# Side-chain requirements for a nanobody against FliS

The target is the flagellar secretion chaperone FliS from Desulfitibacter.

Target sequence: MNAKLNAYKKNQVNTVSKEKLVLMLYDGAIKYLNKSLEVIDNNNPSEAHNHLISSQDIIIGLMSGINFEVGKLGEDLFNLYEYMHHRLVEANTTKDKDIVEEVLNMVKELREAWVQIIGTQKLQPKPYQDREAPATVAINQ

Starting nanobody, numbered sequentially rather than by an antibody scheme: QVQLQESGGGLVQAGGSLRLSCAVSGITDEIFERYWYRQAPGKQRELVAIILRGGTTFYADSAKGRFTISRDNTKNTVYLQMDNLKPEDTAVYYCNAQGRGGQYWGQGTQVTVSS

In silico complex, binder last:
């Protein structure tokens, strides 16, 4: 078997698994943001700090996985994640729940959009919007 | 040039434990994230565990509570501790790293869990 066939098969496997990775990271961010909201009011700023740091770690992970070869979509997604990271740094500095809730809502919206794209690909003919599918944006190879 | 090498696979009875290692050689100071994947015969490769640059970890549902990813940055090595192994854990386990130069893959290590 030549190396081109093996590389093609390896790339197909990586592409299929990228959607689950992004959803896992979004679910993790939602979890840590909710935990931070829970403990900020309970006068536990050290635990809130730890959860917000974990949320920032996740956002950085999402940014590092962007495939800029998709052009403007990759750039827009990177800028959105960068905004979210900046807001979380401010939220952690100030312990401002409103900022945490802002980012939490943004992650929930991104997650919902991703789930709808995946569901459309499985259940229907490929609509025009699936050509912008995040499979090429979520993970850089 | 970055290379990843898995080790620690083998044959184990159900309920047993294994510890996989993934050592990185080459220029490593730009590796951000490390992953474990596995692939059972005839199936697609699936994610098992993640450790992010800052140390945050994630697990697939099939691994939660039984597997633990960890790292030793002084040795440029990531580990997967696998406890309470089941026959459905039988697969080739691959480590993967995300870095500035893209993604890097190891050649895999076989884990076989007998009933």
């Amino acid at each position: 078997m030549n190396a081109k066939l093996n590389a093609y098969k390896k790339n197909q496997v990586n592409t299929v698994s990228k959607e689950k990775l992004v959803l896992m990271l979004y679910d993790g961010a939602i979890k840590y943001l909710n935990k931070s909201l829970e403990v900020i009011d309970n006068n536990n700023p050290s635990e809130a700090h730890n959860h917000l740091i974990s949320s920032q770690d996740i956002i950085i992970g999402l940014m590092s996985g962007i495939n800029f070869e998709v052009g403007k979509l990759g750039e827009d997604l990177f800028n959105l994640y960068e905004y979210m990271h900046h807001r979380l740094v401010e939220a952690n500095t100030t312990k401002d729940k409103d900022i945490v809730e802002e980012v939490l809502n943004m992650v929930k919206e991104l997650r919902e959009a991703w789930v709808q794209i995946i569901g459309t690909q499985k259940l229907q003919p490929k609509p025009y919007q699936d050509r912008e599918a995040p499979a090429t944006v979520a993970i850089n190879q | 040039q970055v290379q990843l090498q898995e080790s620690g696979g083998g044959l184990v009875q159900a309920g047993g434990s294994l510890r996989l290692s993934c050592a990185v050689s080459g220029i490593t100071d730009e590796i951000f994230e490390r992953y474990w994947y596995r692939q059972a015969p005839g199936k697609q490769r699936e994610l098992v565990a993640i450790i992010l640059r800052g140390g945050t970890t994630f697990y697939a549902d099939s691994a939660k509570g039984r597997f633990t990813i960890s790292r030793d940055n002084t040795k440029n090595t990531v580990y997967l501790q696998m406890d309470n192994l089941k026959p459905e854990d039988t697969a080739v386990y691959y480590c993967n790293a995300q870095g500035r130069g893209g993604q890097y893959w190891g050649q895999g290590t076989q884990v076989t869990v007998s009933s």

The effect of each sequence change is inferred from modelling, so structures and outcomes alike are computed, not measured.

## The CDR loops and the target's helices

The first step introduces E33L and F58I into the starting design, the initial reference, and is predicted to impair binding severely. In CDR1, Glu33 hydrogen-bonds to the target's Ser64, whereas leucine has no polar group and rests against Gly61. In CDR2, Phe58 covers the target's Met24, Leu25, Gly28 and Ile58, and isoleucine retains all but Gly28. The contacts do not show which substitution is responsible, and neither is kept.

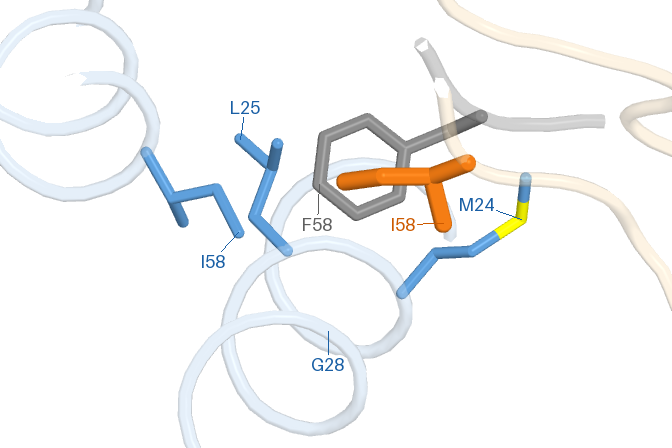
F58I beside the target's Met24, Leu25, Gly28 and Ile58, with the old side chain gray, the new one orange and target residues blue. In every panel, a dashed line is a polar contact in that particular model; the text goes by what most predictions agree on, which may be fewer bonds.

With R53K and G99T, predicted binding improves, and this variant becomes the reference. Lys53 in CDR2 only grazes the target's Asp57, as arginine did. Thr99 in CDR3 brushes the target's Ser64, where glycine made no stable contact, and Glu33 now also lies against Gly61. Such small differences do not readily explain the gain.

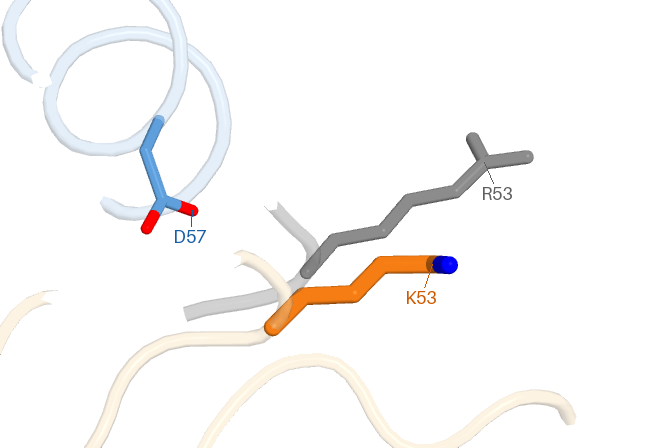
R53K near the target's Asp57.

For this binder, F32L, E33L, R34E and G102R together are expected to hinder binding greatly. Leu32 extends the phenylalanine's contact with the target's Ser64 to Ile60, while Leu33 keeps Gly61 but forfeits the Ser64 hydrogen bond. Positions 34 and 102 have no lasting target contact before or after. The nanobody reorients and CDR3 reaches the target's Phe78, so added contacts alone do not ensure a better prediction. The reference stands.

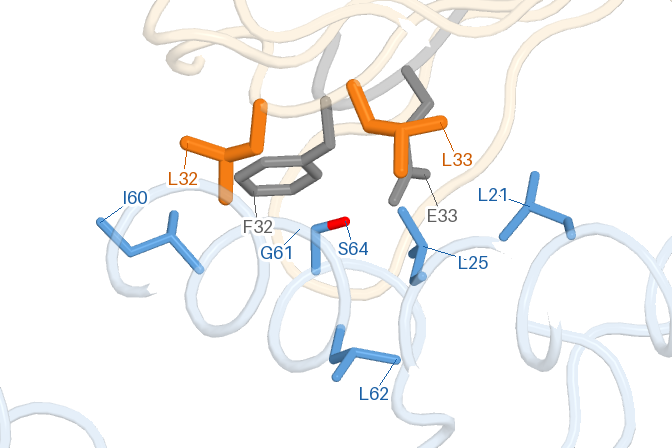
E33L and F32L near the target's Ile60, Gly61 and Ser64.

The pair E33T and Y59R appears in the model to compromise binding and is discarded. Threonine, shorter than glutamate, only skims the target's Gly61 and Ser64, and the hydrogen bond disappears. Arg59 in CDR2 loses the tyrosine's faint contact with the target's Met24, and the nanobody settles differently. Insufficient reach at position 33 is a plausible contributor.

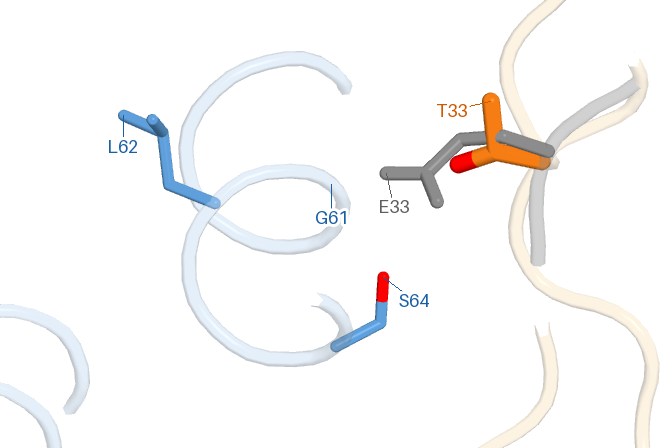
E33T opposite the target's Gly61, Leu62 and Ser64.

## Around the target's Asp57 and Leu21

The substitutions F32L and K53S seem not to matter for predicted binding, and the reference is unchanged. Leu32 meets the target's Ser64 more lightly than phenylalanine, while the hydroxyl of Ser53 forms a hydrogen bond to Asp57. As the nanobody moves, Glu33 leaves the target's Gly61 and Thr56 leaves its Tyr32. These losses may offset the new bond.

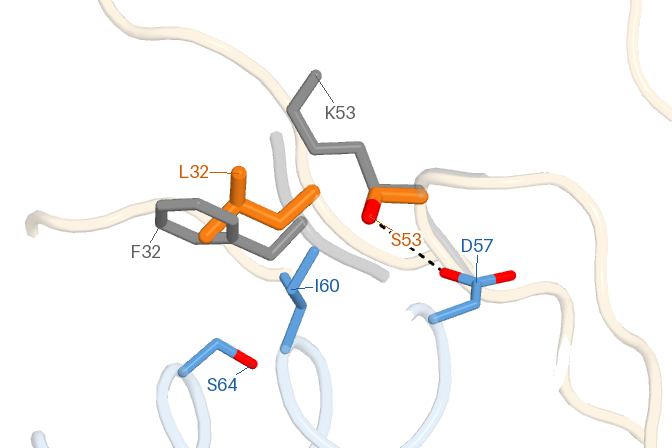
F32L and K53S with the target's Asp57, Ile60 and Ser64, the old binder superimposed on the new pose.

Swapped into the reference, F32K and L52M impair modelled binding and are not retained. Lys32 makes only glancing contact with the target's Ser64. In CDR2, Leu52 lies against the target's Leu25, Asp57 and Ile58, and methionine trades Ile58 for Gly61. The nanobody also shifts, separating its Ile50 from the target's Leu21. Poorer burial of nonpolar surface probably contributes.

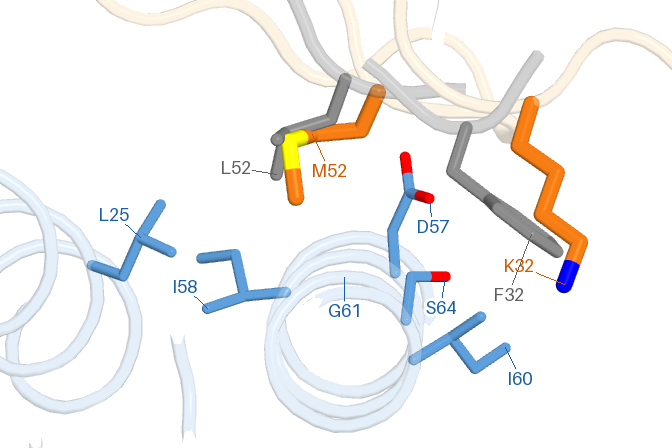
L52M and F32K among the target's Leu25, Asp57, Ile58, Gly61 and Ser64.

With Y35L and G54D, predicted binding suffers badly. Tyr35 in CDR1 rests on the target's Leu21, and the backbone of Gly54 in CDR2 hydrogen-bonds to its Asp57. The variant yields no reliable arrangement on the target, so its contacts are unknown. Aspartate may repel Asp57 or strain a loop suited to glycine, and leucine may replace the ring poorly. Both are dropped.

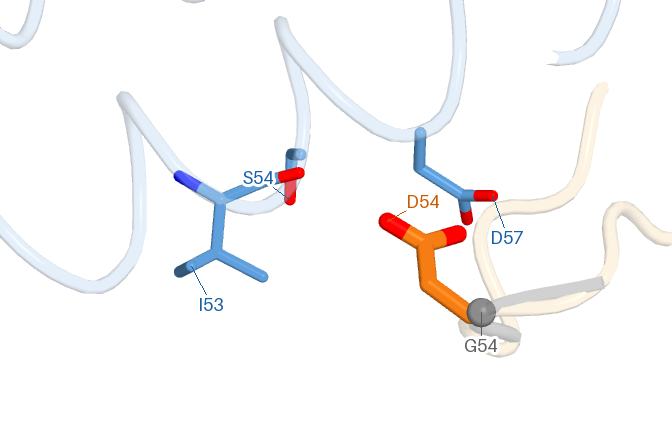
G54D near the target's Ile53, Ser54 and Asp57, with the variant overlaid on the earlier design's pose.

The combination of Y35F and F58L is predicted to help binding and becomes the reference. Phe35 preserves the contact with the target's Leu21 without the hydroxyl. Leu58 holds the target's Met24 and Leu25 but releases its Gly28 and Ile58. After a repositioning, the framework residue Leu47 gains the target's Leu21 and Ile50 gains its Met24, which suggests a closer hydrophobic fit overall. Because Gly28 is relinquished here too, its loss is unlikely to explain the first step.

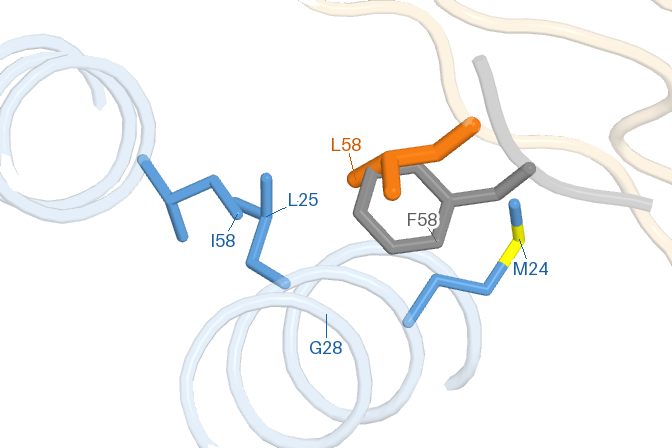
F58L beside the target's Met24, Leu25, Gly28 and Ile58.

## Polar contacts of the CDR loops

In the model, E33L with Q103E appears neutral and is not carried forward. The nanobody moves so that Leu33 meets the target's Leu21 in place of Gly61 and Ser64. Glu103 in CDR3 hydrogen-bonds to the target's Asn14, where the reference's glutamine has no stable partner. The Ser64 hydrogen bond from position 33 is evidently dispensable in this setting.

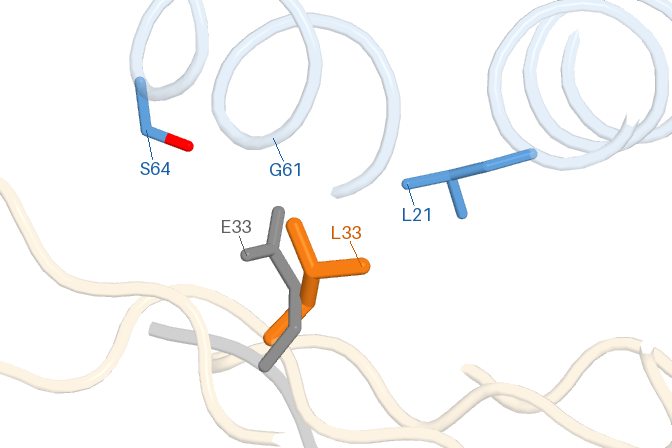
E33L with the target's Leu21, Gly61 and Ser64.

The substitutions E33D and T56A seem to hurt predicted binding greatly, leaving the reference in place. Asp33 abandons the target's Gly61 and Ser64 for a salt bridge with Lys4. In CDR2, Thr56 hydrogen-bonds to the target's Asp57 through both backbone and side chain. Alanine still touches the target's Tyr32 and Ile58 but makes neither bond. The displaced nanobody loses contacts with the target's Leu21 and Leu25, and new bonds from its Thr57 to the target's Lys31 and Tyr32 apparently cannot compensate.

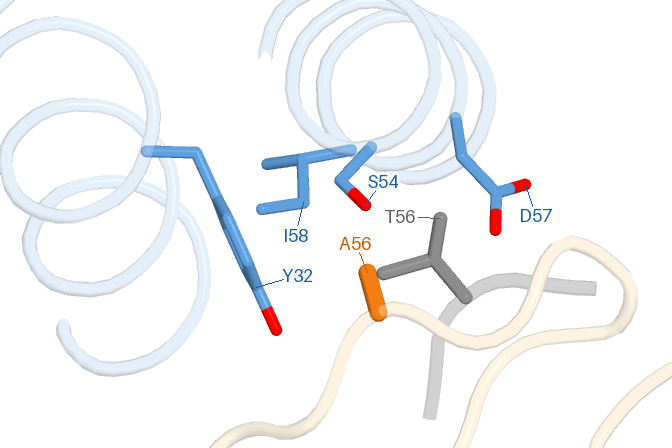
T56A among the target's Tyr32, Ser54, Asp57 and Ile58.

Introduced into the reference, R34E and Q103E do not appreciably alter computed binding and are set aside. Position 34 in CDR1 has no steady partner with either charge. With the nanobody repositioned, Glu103 forms a salt bridge to the target's Lys18. The charges are complementary, but such pairs often yield little because both partners must shed water.

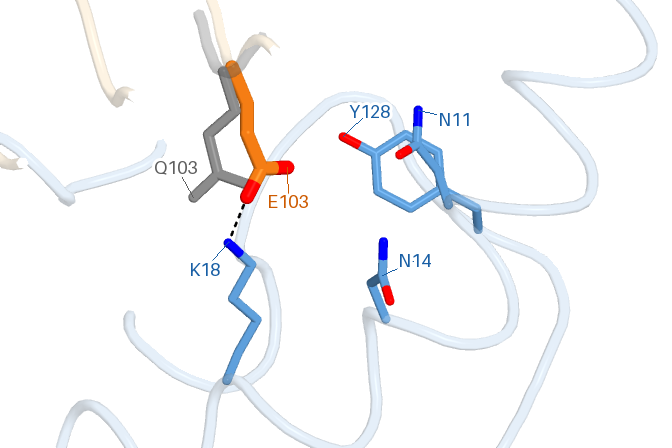
Q103E near the target's Asn11, Asn14, Lys18 and Tyr128.

When F32L and K53S are applied to the present reference, predicted binding is again essentially unaffected, and neither is adopted. Leu32 loosens the contact with the target's Ser64, and Ser53 merely brushes its Asp57 and Ile60, this time without a hydrogen bond. Both positions seem to tolerate these smaller side chains.

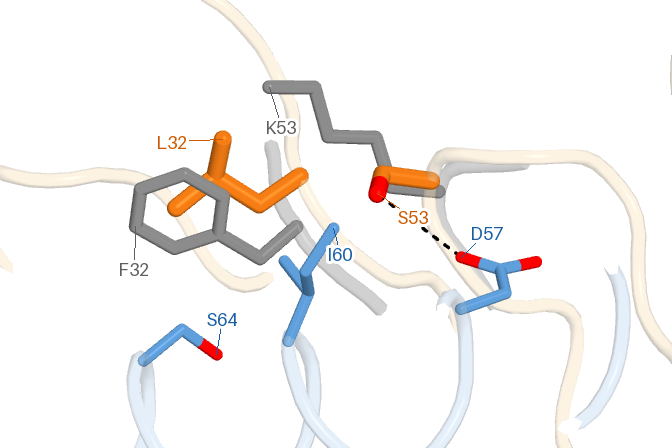
K53S and F32L near the target's Asp57, Ile60 and Ser64.

## The hydrophobic surface and its borders

Together, the CDR2 substitutions I50V, L52E, T57F and Y59L are expected to hinder binding severely and are rejected. In the reference, Ile50 covers the target's Leu21 and Met24, and Leu52 its Leu25, Asp57 and Ile58, while Thr57 and Tyr59 are peripheral. No dependable complex emerges for the variant. Glu52 is a likely liability, since it would put a negative charge between nonpolar residues and Asp57, but it is not tested alone.

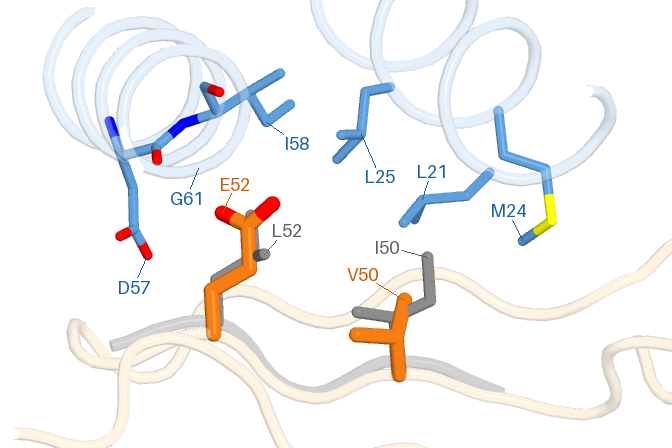
L52E and I50V near the target's Leu21, Met24, Leu25, Asp57 and Ile58, with the variant overlaid on the earlier design's pose.

The set F35Q, T56S, L58W and Y59H appears to compromise predicted binding heavily, and the reference stands. This variant also cannot be placed with confidence. Glutamine would bring a polar group to the target's Leu21, serine lacks the methyl group that may help Thr56 fit against the target's Tyr32 and Ile58, and tryptophan may crowd Met24 and Leu25. His59 replaces a tyrosine that scarcely reaches the target. Their individual effects cannot be separated.

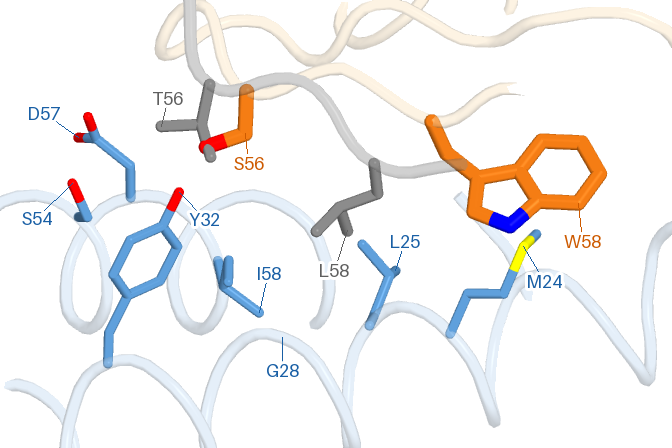
T56S and L58W with the target's Met24, Leu25, Gly28, Tyr32, Asp57 and Ile58.

Combined, E33L, F35Y, G102T and Q103E seem to help modelled binding, and the variant becomes the reference. Leu33 lies against the target's Gly61, and the restored Tyr35 stays on Leu21. Glu103 both leans on the target's Lys18 and forms a salt bridge with it, while Thr102 makes no stable contact. In the adjusted complex, Gln98 takes over hydrogen bonding to the target's Ser64, Phe32 gains Ile60 and Leu58 meets Gly28. Since E33L with Q103E was neutral, the gain seems to require F35Y, G102T or both, although their own contacts do not show why.

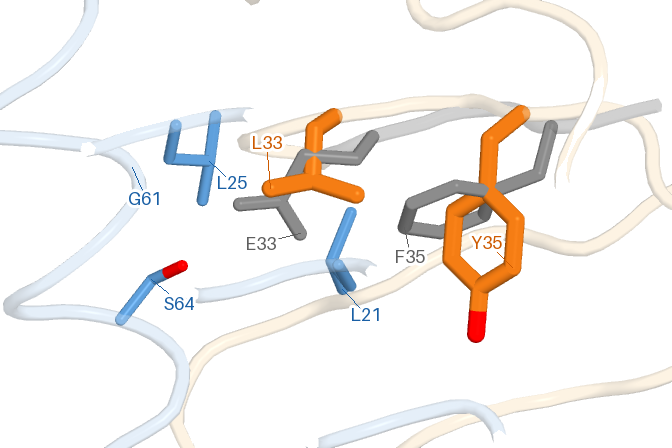
E33L and F35Y near the target's Leu21, Leu25, Gly61 and Ser64.

Swapped into this reference, L52F and L58R are predicted to impair binding sharply and are not kept. Phe52 retains the leucine's partners and adds the target's Gly61. Arg58 keeps Gly28 but loses the target's Met24, Leu25 and Ile58, and it brings its positive charge near Lys31 as the nanobody shifts. Lost hydrophobic contact and charge repulsion make arginine the more probable cause.

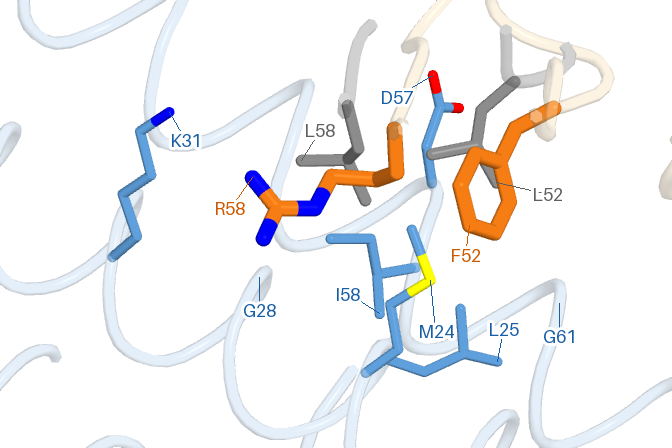
L58R and L52F with the target's Met24, Leu25, Gly28, Lys31, Asp57, Ile58 and Gly61.

## The interface as a whole

The best design carries E33L, R53K, F58L, G99T, G102T and Q103E. It is predicted to bind far better than the starting nanobody, with a confidently modelled interface.

Its sequence is: QVQLQESGGGLVQAGGSLRLSCAVSGITDEIFLRYWYRQAPGKQRELVAIILKGGTTLYADSAKGRFTISRDNTKNTVYLQMDNLKPEDTAVYYCNAQTRGTEYWGQGTQVTVSS

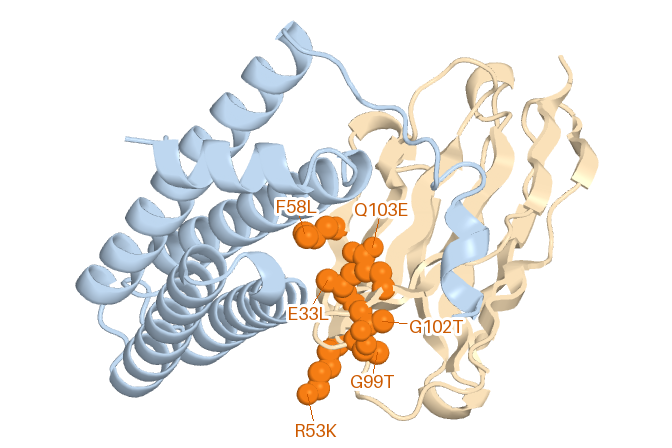
The final complex, with the target pale blue, the binder pale orange and side chains that differ from the start as orange spheres.

The predictions favor a binder that covers the target's Leu21, Met24, Leu25 and Ile58 with hydrophobic side chains. Here these are an aromatic ring at position 35, Leu47, Ile50, and leucines at 52 and 58. Beside this patch, the target's Asp57 takes hydrogen bonds from the backbone of Gly54, Gly55 and Thr56 and from the Thr56 hydroxyl, which argues for keeping that loop intact.

The margins allow more choice. Position 32 accepts phenylalanine or leucine near the target's Ser64, and position 53 lysine or serine. Position 33 accommodates glutamate or, in some contexts, leucine, with Gln98 and the Gly101 backbone bonding to Ser64 in the best design. Glu103 complements the target's Lys18, though that bridge does not guarantee a gain.

The predictions disfavor variants with short polar residues at 33, a polar or smaller residue at 35, acids near the target's Asp57, alanine at 56, or isoleucine, tryptophan or arginine at 58. Because every substitution arrives with others, these preferences remain inferences from combinations.